The target was a TfoX N-terminal domain-containing protein from Terriglobia.

Target sequence: MPNKKEYLEFVTDWLAPLGEISERGMMGGHVLYCDGVVFALVANNVLYLKADDVTRPRFEALGLGPFRPFPDNPGTMQFHLPPAEFFEDSEVMEEWGWAAVEVGRRAQAKRKPKGPRGRKKK

Starting minibinder sequence: QFFEGMSPEEQYEAQYDFVEEILKNEDEYDDDMIDVVLEPIEVFLSKVHNERLQIAYDKLKKKLQ

Modelled complex:
């Protein structure tokens, strides 16, 4: 089921305190960036936050399961449901949202350096 | 799920098309987006045993390291 425009606009507006939010369509969903850093995924009108070994335990402790991109494939993506208050409490959003951005920054840091200016083309 | 509401055959075809799209058009995607999908692609390829796509995946993964 494709993501609704209204849902994407709502999510983007809600996340705006984190920085410049942008999106890129990917077959089956949308990937969200904050200041050029991938930190979230929207699929079937559900937001998921990027996680790694540092943050995954607190998602798991609350039963916030990972996104599974394929129905009969055990593979997951490292994106987890946000906590229940995420869309009701801006302080919860900022805490968990910023943590997801930090996950994205750690992921960028693990790749080979390309230079301080990056290589983002049009 | 990306492909909710499809028959098993349709789901397989959608998965194959997704993996093929990414691996054959990697330069159309930024490194962060590619990194996000590497694990799901690896798992799919382990099931289908397609040597050509596996070689493309291995090359892409090495490029991102």
């Amino acid at each position: 089921m494709p993501n609704k425009k209204e849902y994407l606009e709502f999510v983007t507006d809600w996340l705006a305190p984190l920085g410049e939010i942008s999106e890129r369509g990917m077959m089956g969903g949308h990937v969200l960036y904050c200041d050029g850093v991938v930190f979230a995924l929207v699929a079937n009108n559900v937001l998921y936050l990027k996680a790694d070994d540092v943050t995954r335990p607190r998602f798991e402790a609350l039963g916030l399961g990972p996104f599974r991109p394929f129905p009969d494939n055990p593979g997951t993506m490292q994106f987890h449901l946000p906590p229940a208050e995420f869309f009701e409490d801006s302080e919860v959003m900022e805490e968990w949202g910023w943590a997801a951005v930090e996950v994205g920054r750690r992921a960028q840091a693990k790749r080979k350096p390309k230079g301080p200016r990056g290589r983002k083309k049009k | 799920q990306f492909f909710e509401g499809m028959s098993p055959e349709e789901q397989y075809e959608a998965q194959y098309d997704f993996v093929e799209e990414i691996l054959k058009n990697e330069d159309e995607y930024d490194d962060d987006m590619i990194d996000v999908v590497l694990e799901p692609i690896e798992v799919f390829l382990s099931k289908v045993h397609n040597e050509r796509l596996q070689i493309a995946y291995d090359k892409l993964k090495k490029k991102l390291q």

All structures and outcomes below are predictions from a structural model, and none was verified by experiment.

## Candidate 1: Q15F and V43H

Of the starting sequence and this double mutant, the better predicted binder was the starting sequence. In binder helix 1, F15 kept the contact with target F70 and added M27. In helix 2, H43 hydrogen-bonded to target T76 but gave up valine's packing against N73 and P74. Binder F2 also lost its backbone hydrogen bond to target P69. Neither mutation could be blamed individually.

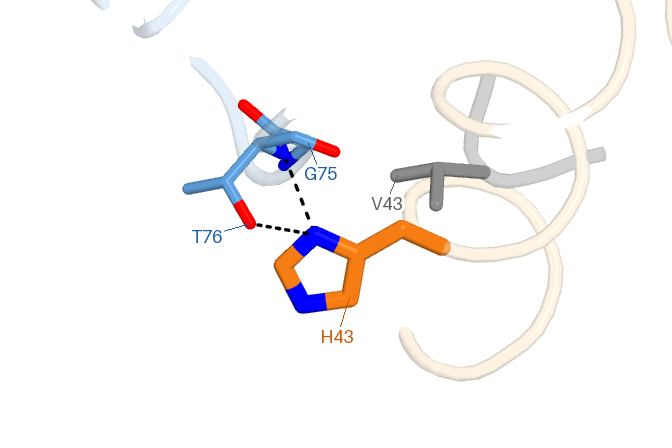
V43H near target G75 and T76, with the old side chain in gray, the new one in orange and target residues in blue. The close-ups each come from a single predicted structure, whose polar contacts are dashed; the text goes by what most predictions agree on, which may be fewer bonds.

## Candidate 2: F2M

With F2M, the binder's predicted hold on the target loosened. From the N-terminal loop, F2 had lain against target M26, G28, L41, A43, F67, P69 and M77. Methionine kept only F67 and P69, and the backbone hydrogen bond disappeared. In this sequence, a flexible chain seemed to fill the hydrophobic patch less well than a broad ring.

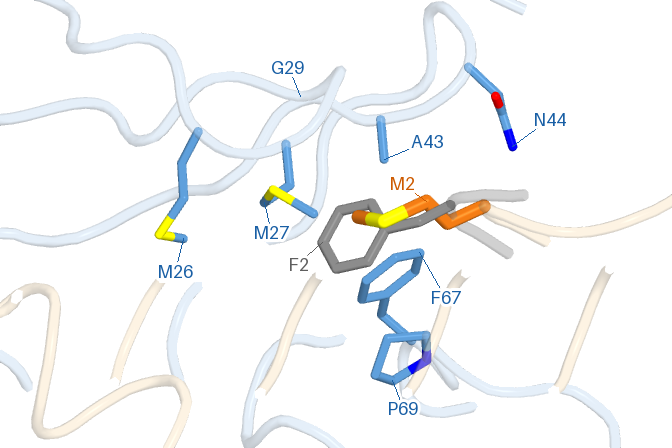
F2M with target M26, A43, F67 and P69.

## Candidate 3: Y29M and D32L

Predicted binding with Y29M and D32L worsened sharply. Binder loop residue Y29 had only grazed target R24, while D32, in helix 2, had hydrogen-bonded to target Q108 and formed a salt bridge with R111. Leucine can do neither, but the model could not place this binder reliably, so there were no new contacts to interpret.

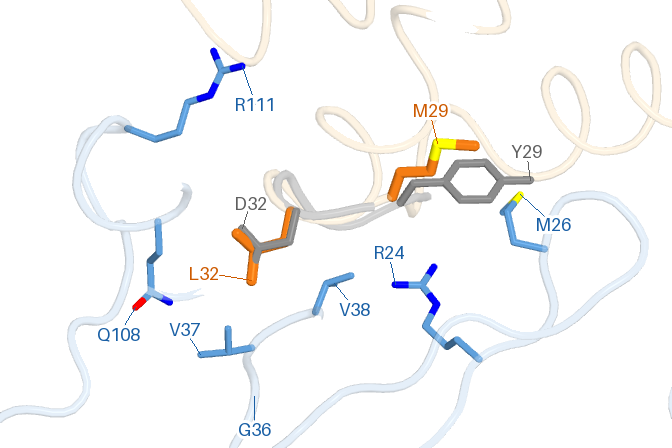
Y29M and D32L with target R24, V38, Q108 and R111.

## Candidate 4: Q1H and P40A

Introducing Q1H and P40A gave much tighter predicted binding. At the binder's N-terminus, Q1 had contacted target N44 and P71, whereas H1 leaned on F67 and hydrogen-bonded to Y48 and the R68 backbone. In helix 2, A40 kept proline's contact with target M77 but left P69 and F70. Neighboring binder E39 gained M77 packing and a hydrogen bond to the target Q78 backbone.

Replacing a mid-helix proline restores a backbone NH, which may have let the helix settle better, although the mutations were not tested separately. Both were carried forward as the new parent sequence.

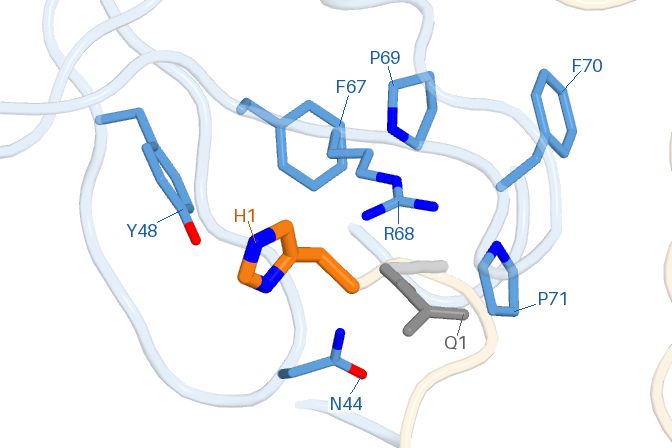
Q1H with target N44, Y48, F67, R68 and P71.

## Candidate 5: Q11E and D32G

Once Q11E and D32G were introduced, the predicted interaction stayed about the same. E11, in binder helix 1, put a negative charge near target D72, where glutamine had made little contact. G32 lost the hydrogen bonds to target V38 and Q108 and the R111 salt bridge. Those links were apparently dispensable here, perhaps because solvent competes for them.

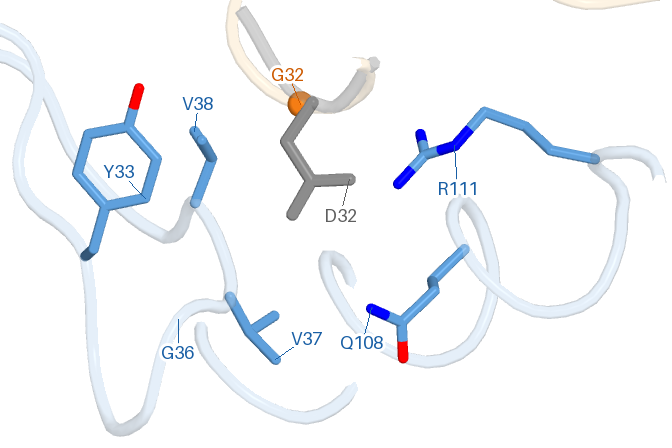
D32G with target V38, Q108 and R111.

## Candidate 6: D32E and L64E

Between the parent sequence and the variant with D32E and L64E, neither was the clearly better predicted binder. The longer acid at binder position 32 still engaged target Q108 and R111, and it touched Y33. In helix 3, E64 lost leucine's packing against target R111, with no evident net cost.

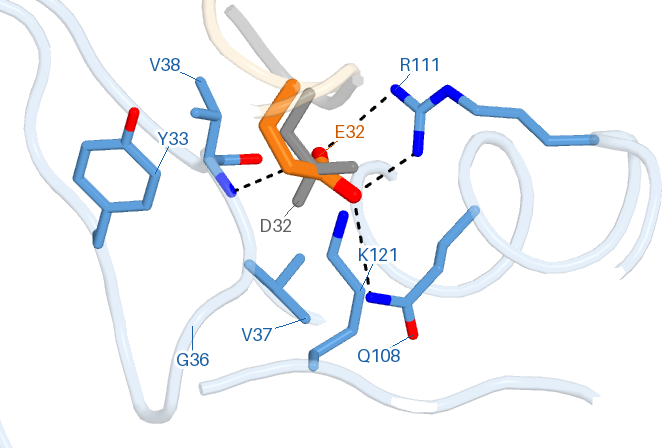
D32E with target Y33, V38, Q108 and R111.

## Candidate 7: Q11R and S46A

With Q11R and S46A, the modelled hold was essentially unchanged. Binder R11 packed against target P71 and formed a salt bridge with D72, while A46, in helix 2, lost serine's hydrogen bond to target N73. The effects may have cancelled, or both may have been small.

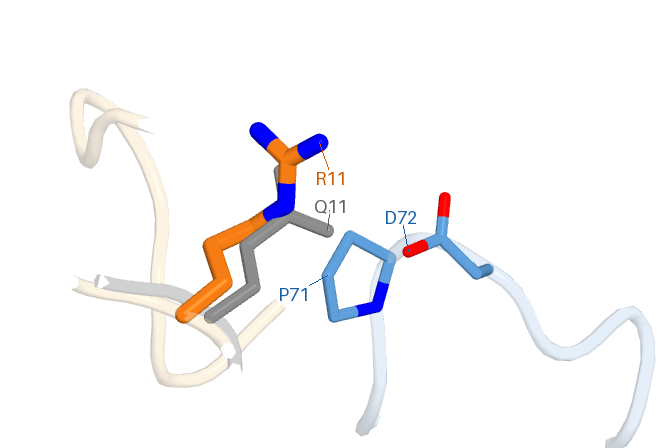
Q11R with target P71 and D72.

## Candidate 8: D30Y and V37E

Predicted binding with D30Y and V37E fell steeply. In the binder loop, Y30 still touched target Y33 but lacked aspartate's hydrogen bond to it. In helix 2, V37 had rested on target M26, and E37 lay against M27 instead. A carboxylate among methionines is costly to strip of water, a plausible cause, though the lost hydrogen bond could also have mattered.

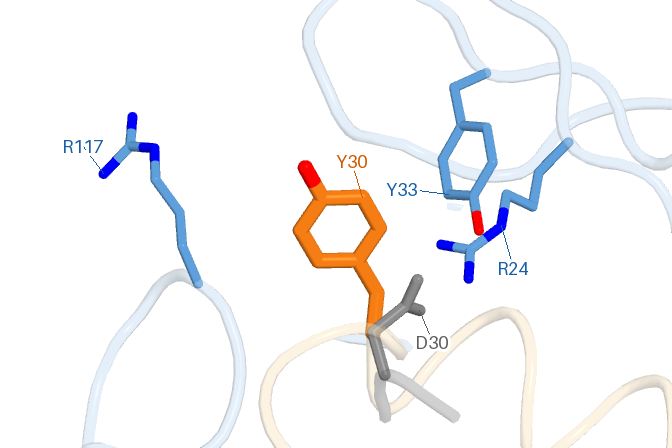
D30Y with target R24 and Y33.

## Candidate 9: E26P

When E26P was introduced, the model showed tighter binding. Neither residue at this binder loop position made lasting contact with the target. Binder H1 gained contacts with target R68, F70 and P71, but it had done so in candidate 8 too, so the contacts did not explain the gain. Proline may have stiffened the loop in a useful shape. E26P joined the parent sequence.

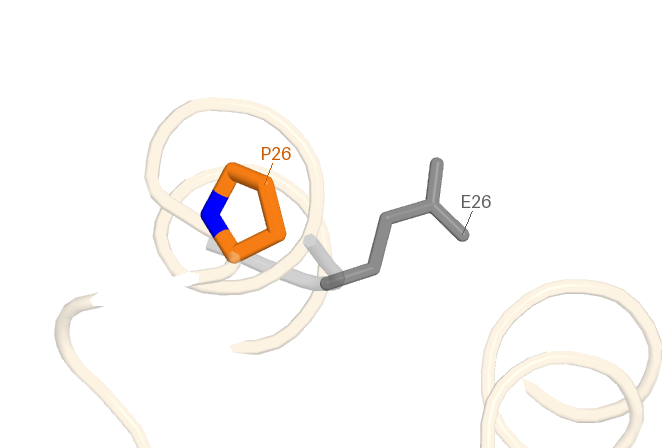
E26P, with no target residue close enough to be drawn.

## Candidate 10: D32L

Once D32L was introduced alone, the predicted interaction persisted at about the same strength. Binder L32 traded aspartate's hydrogen bonds and salt bridge for packing against target V38, A107 and Q108. This tolerance suggested that candidate 3 had suffered from Y29M or from the combination, although its parent sequence was different.

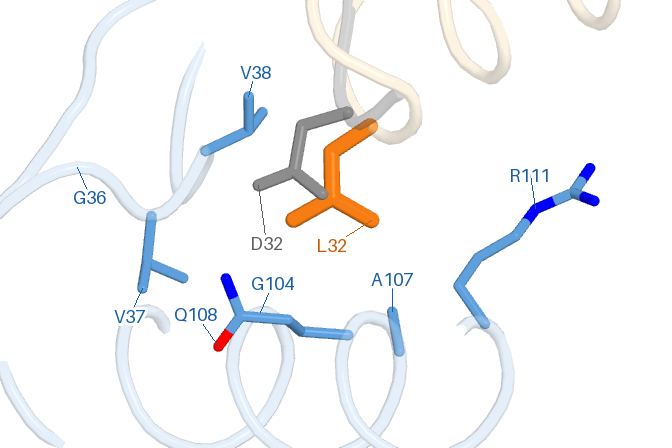
D32L with target V38, A107, Q108 and R111.

## Candidate 11: V43Y and F44H

Of the parent sequence and the variant with V43Y and F44H, the parent was by far the better predicted binder. V43, in binder helix 2, had nestled against target P69, F70 and G75. The bulkier tyrosine left P69 and F70 and lay along N73, P74 and G75. Binder H44 still met target F70, but with a smaller, more polar ring. Either change could have weakened the hydrophobic packing around this loop.

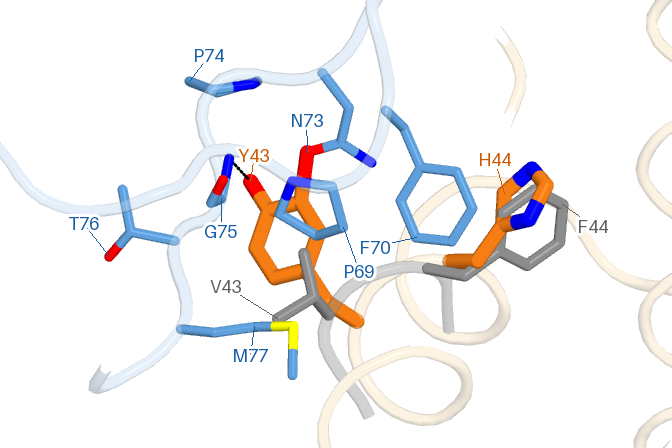
V43Y and F44H with target P69, F70, N73, P74 and G75.

## Candidate 12: F2M and E28D

With F2M and E28D, the predicted hold barely changed. This time binder M2 covered much of the phenylalanine's patch, including target M26, G28, A43 and F67, and kept the backbone bond to P69. In the binder loop, D28 preserved the hydrogen bond to target R24, which used the binder's backbone and so needed no particular side chain.

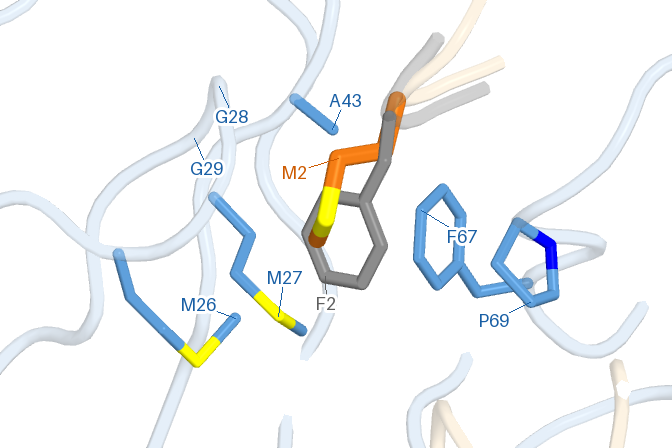
F2M with target M26, G28, A43, F67 and P69.

## Candidate 13: E39D and F44E

Predicted binding with E39D and F44E worsened. In binder helix 2, the shorter D39 scarcely reached target M77 and lost the hydrogen bond to the Q78 backbone. Binder E44 remained against target F70, replacing an aromatic partner with a charge. Lost reach and poorer hydrophobic pairing were both plausible causes.

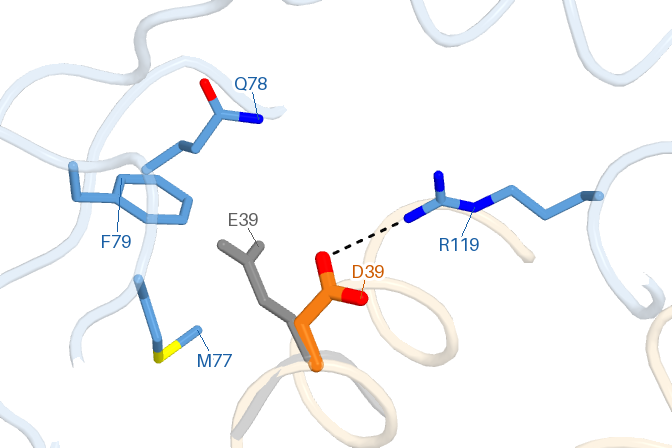
E39D with target M77, Q78 and F79.

## Candidate 14: Q15W

Introducing Q15W led to looser predicted binding. In binder helix 1, tryptophan kept glutamine's contacts with target M27 and F70 and added M26. However, binder H1 lost target F70, and binder F2 lost target G29 and A43. The large ring may have crowded the N-terminal loop, which would also fit the decline seen with Q15F in candidate 1.

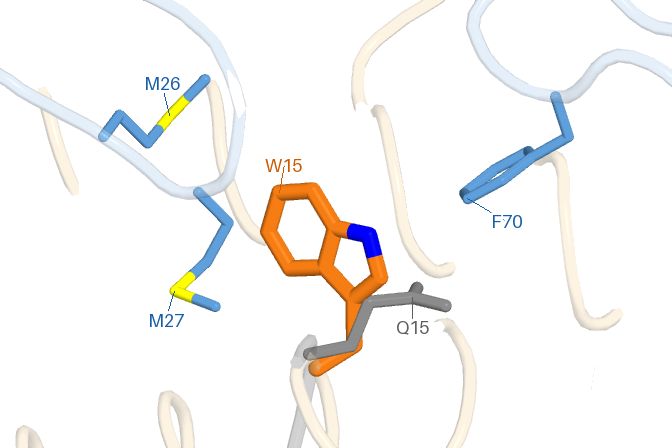
Q15W with target M26, M27 and F70.

## Candidate 15: F2M

Once F2M was introduced alone into the current parent sequence, the predicted interaction remained about level. Binder M2 touched only target M27 and P69 and lost the backbone hydrogen bond, so the contacts did not explain this tolerance. Given candidate 2, the improved parent may have depended less on F2 than the starting sequence did.

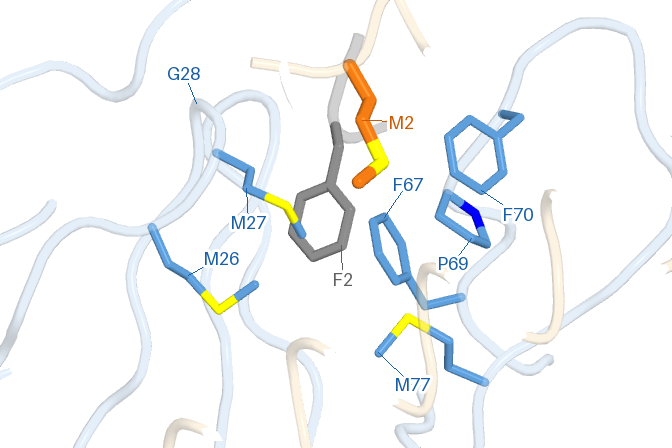
F2M with target M26, M27, F67 and P69.

## Candidate 16: H1L

Between the parent sequence and the H1L variant, the prediction favored neither. Binder H1 had hydrogen-bonded to the target R68 backbone and touched F70 and P71. Leucine moved to target L41, F67 and M77, while binder F2 lost M77. Hydrophobic packing apparently made up for the histidine's contacts.

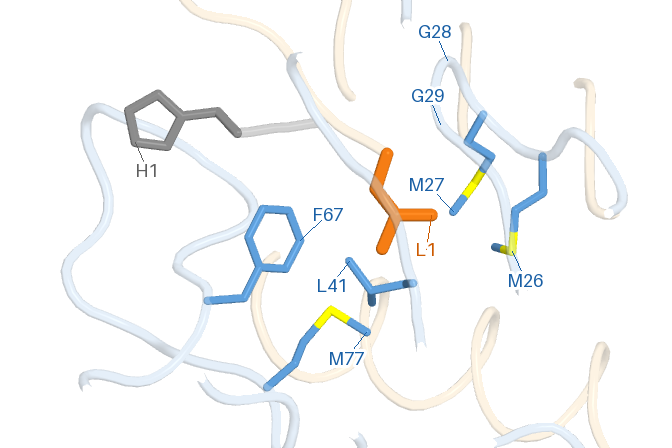
H1L with target L41, F67 and M77.

## Candidate 17: E4K and D31E

With E4K and D31E, the predicted hold stayed much the same. In the binder's N-terminal loop, K4 packed against target N44, which glutamate had only brushed. In helix 2, E31 added a salt bridge to its contact with target R111. Binder D32 and D35 already paired with that arginine in the parent, so another acid may have had little to offer.

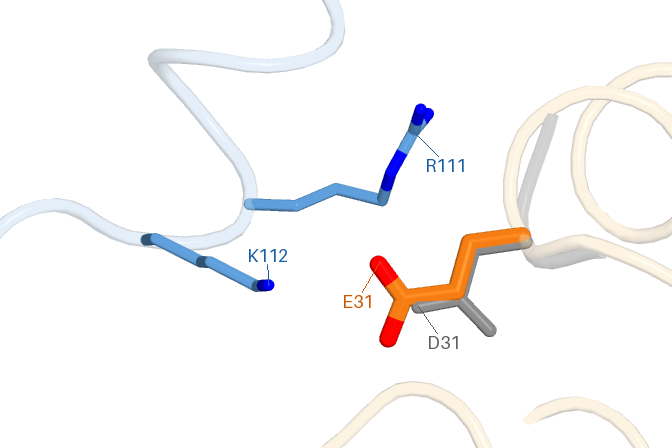
D31E with target R111 and K112.

## What the predictions favor

The best design was candidate 9, carrying Q1H, E26P and P40A, with far better predicted binding than the starting sequence.

Final sequence: HFFEGMSPEEQYEAQYDFVEEILKNPDEYDDDMIDVVLEAIEVFLSKVHNERLQIAYDKLKKKLQ

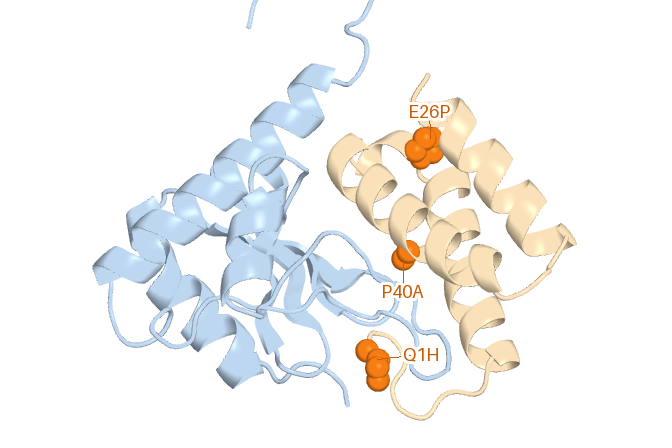
The final complex, with the target in pale blue, the binder in pale orange and side chains that differ from the start as orange spheres.

The predictions favored hydrophobic coverage of target M26, M27, F67, P69, F70 and M77. Binder F2, F3, F18, M33, V36, V37, V43 and F44 supplied most of it, though several were never mutated. Phenylalanine was the safer choice at position 2, with methionine tolerated only in the improved parent. The preferred sequences kept compact valines at 37 and 43, phenylalanine at 44 and glutamine at 15.

The gains came from histidine at binder position 1 together with alanine at 40, and from proline at 26, away from the target. Leucine also served at position 1. Among polar contacts, the better designs kept binder D30 bonded to target Y33 and binder E39 long enough to reach the target Q78 backbone, though neither was tested alone. Binder position 32 accepted an acid, glycine or leucine, and added salt bridges to target D72 or R111 brought no net gain.

The predictions argued against tryptophan at binder position 15. On the evidence of paired mutations only, they also discouraged phenylalanine there, rings at 43, polar or charged side chains at 37 and 44, and replacing Y29.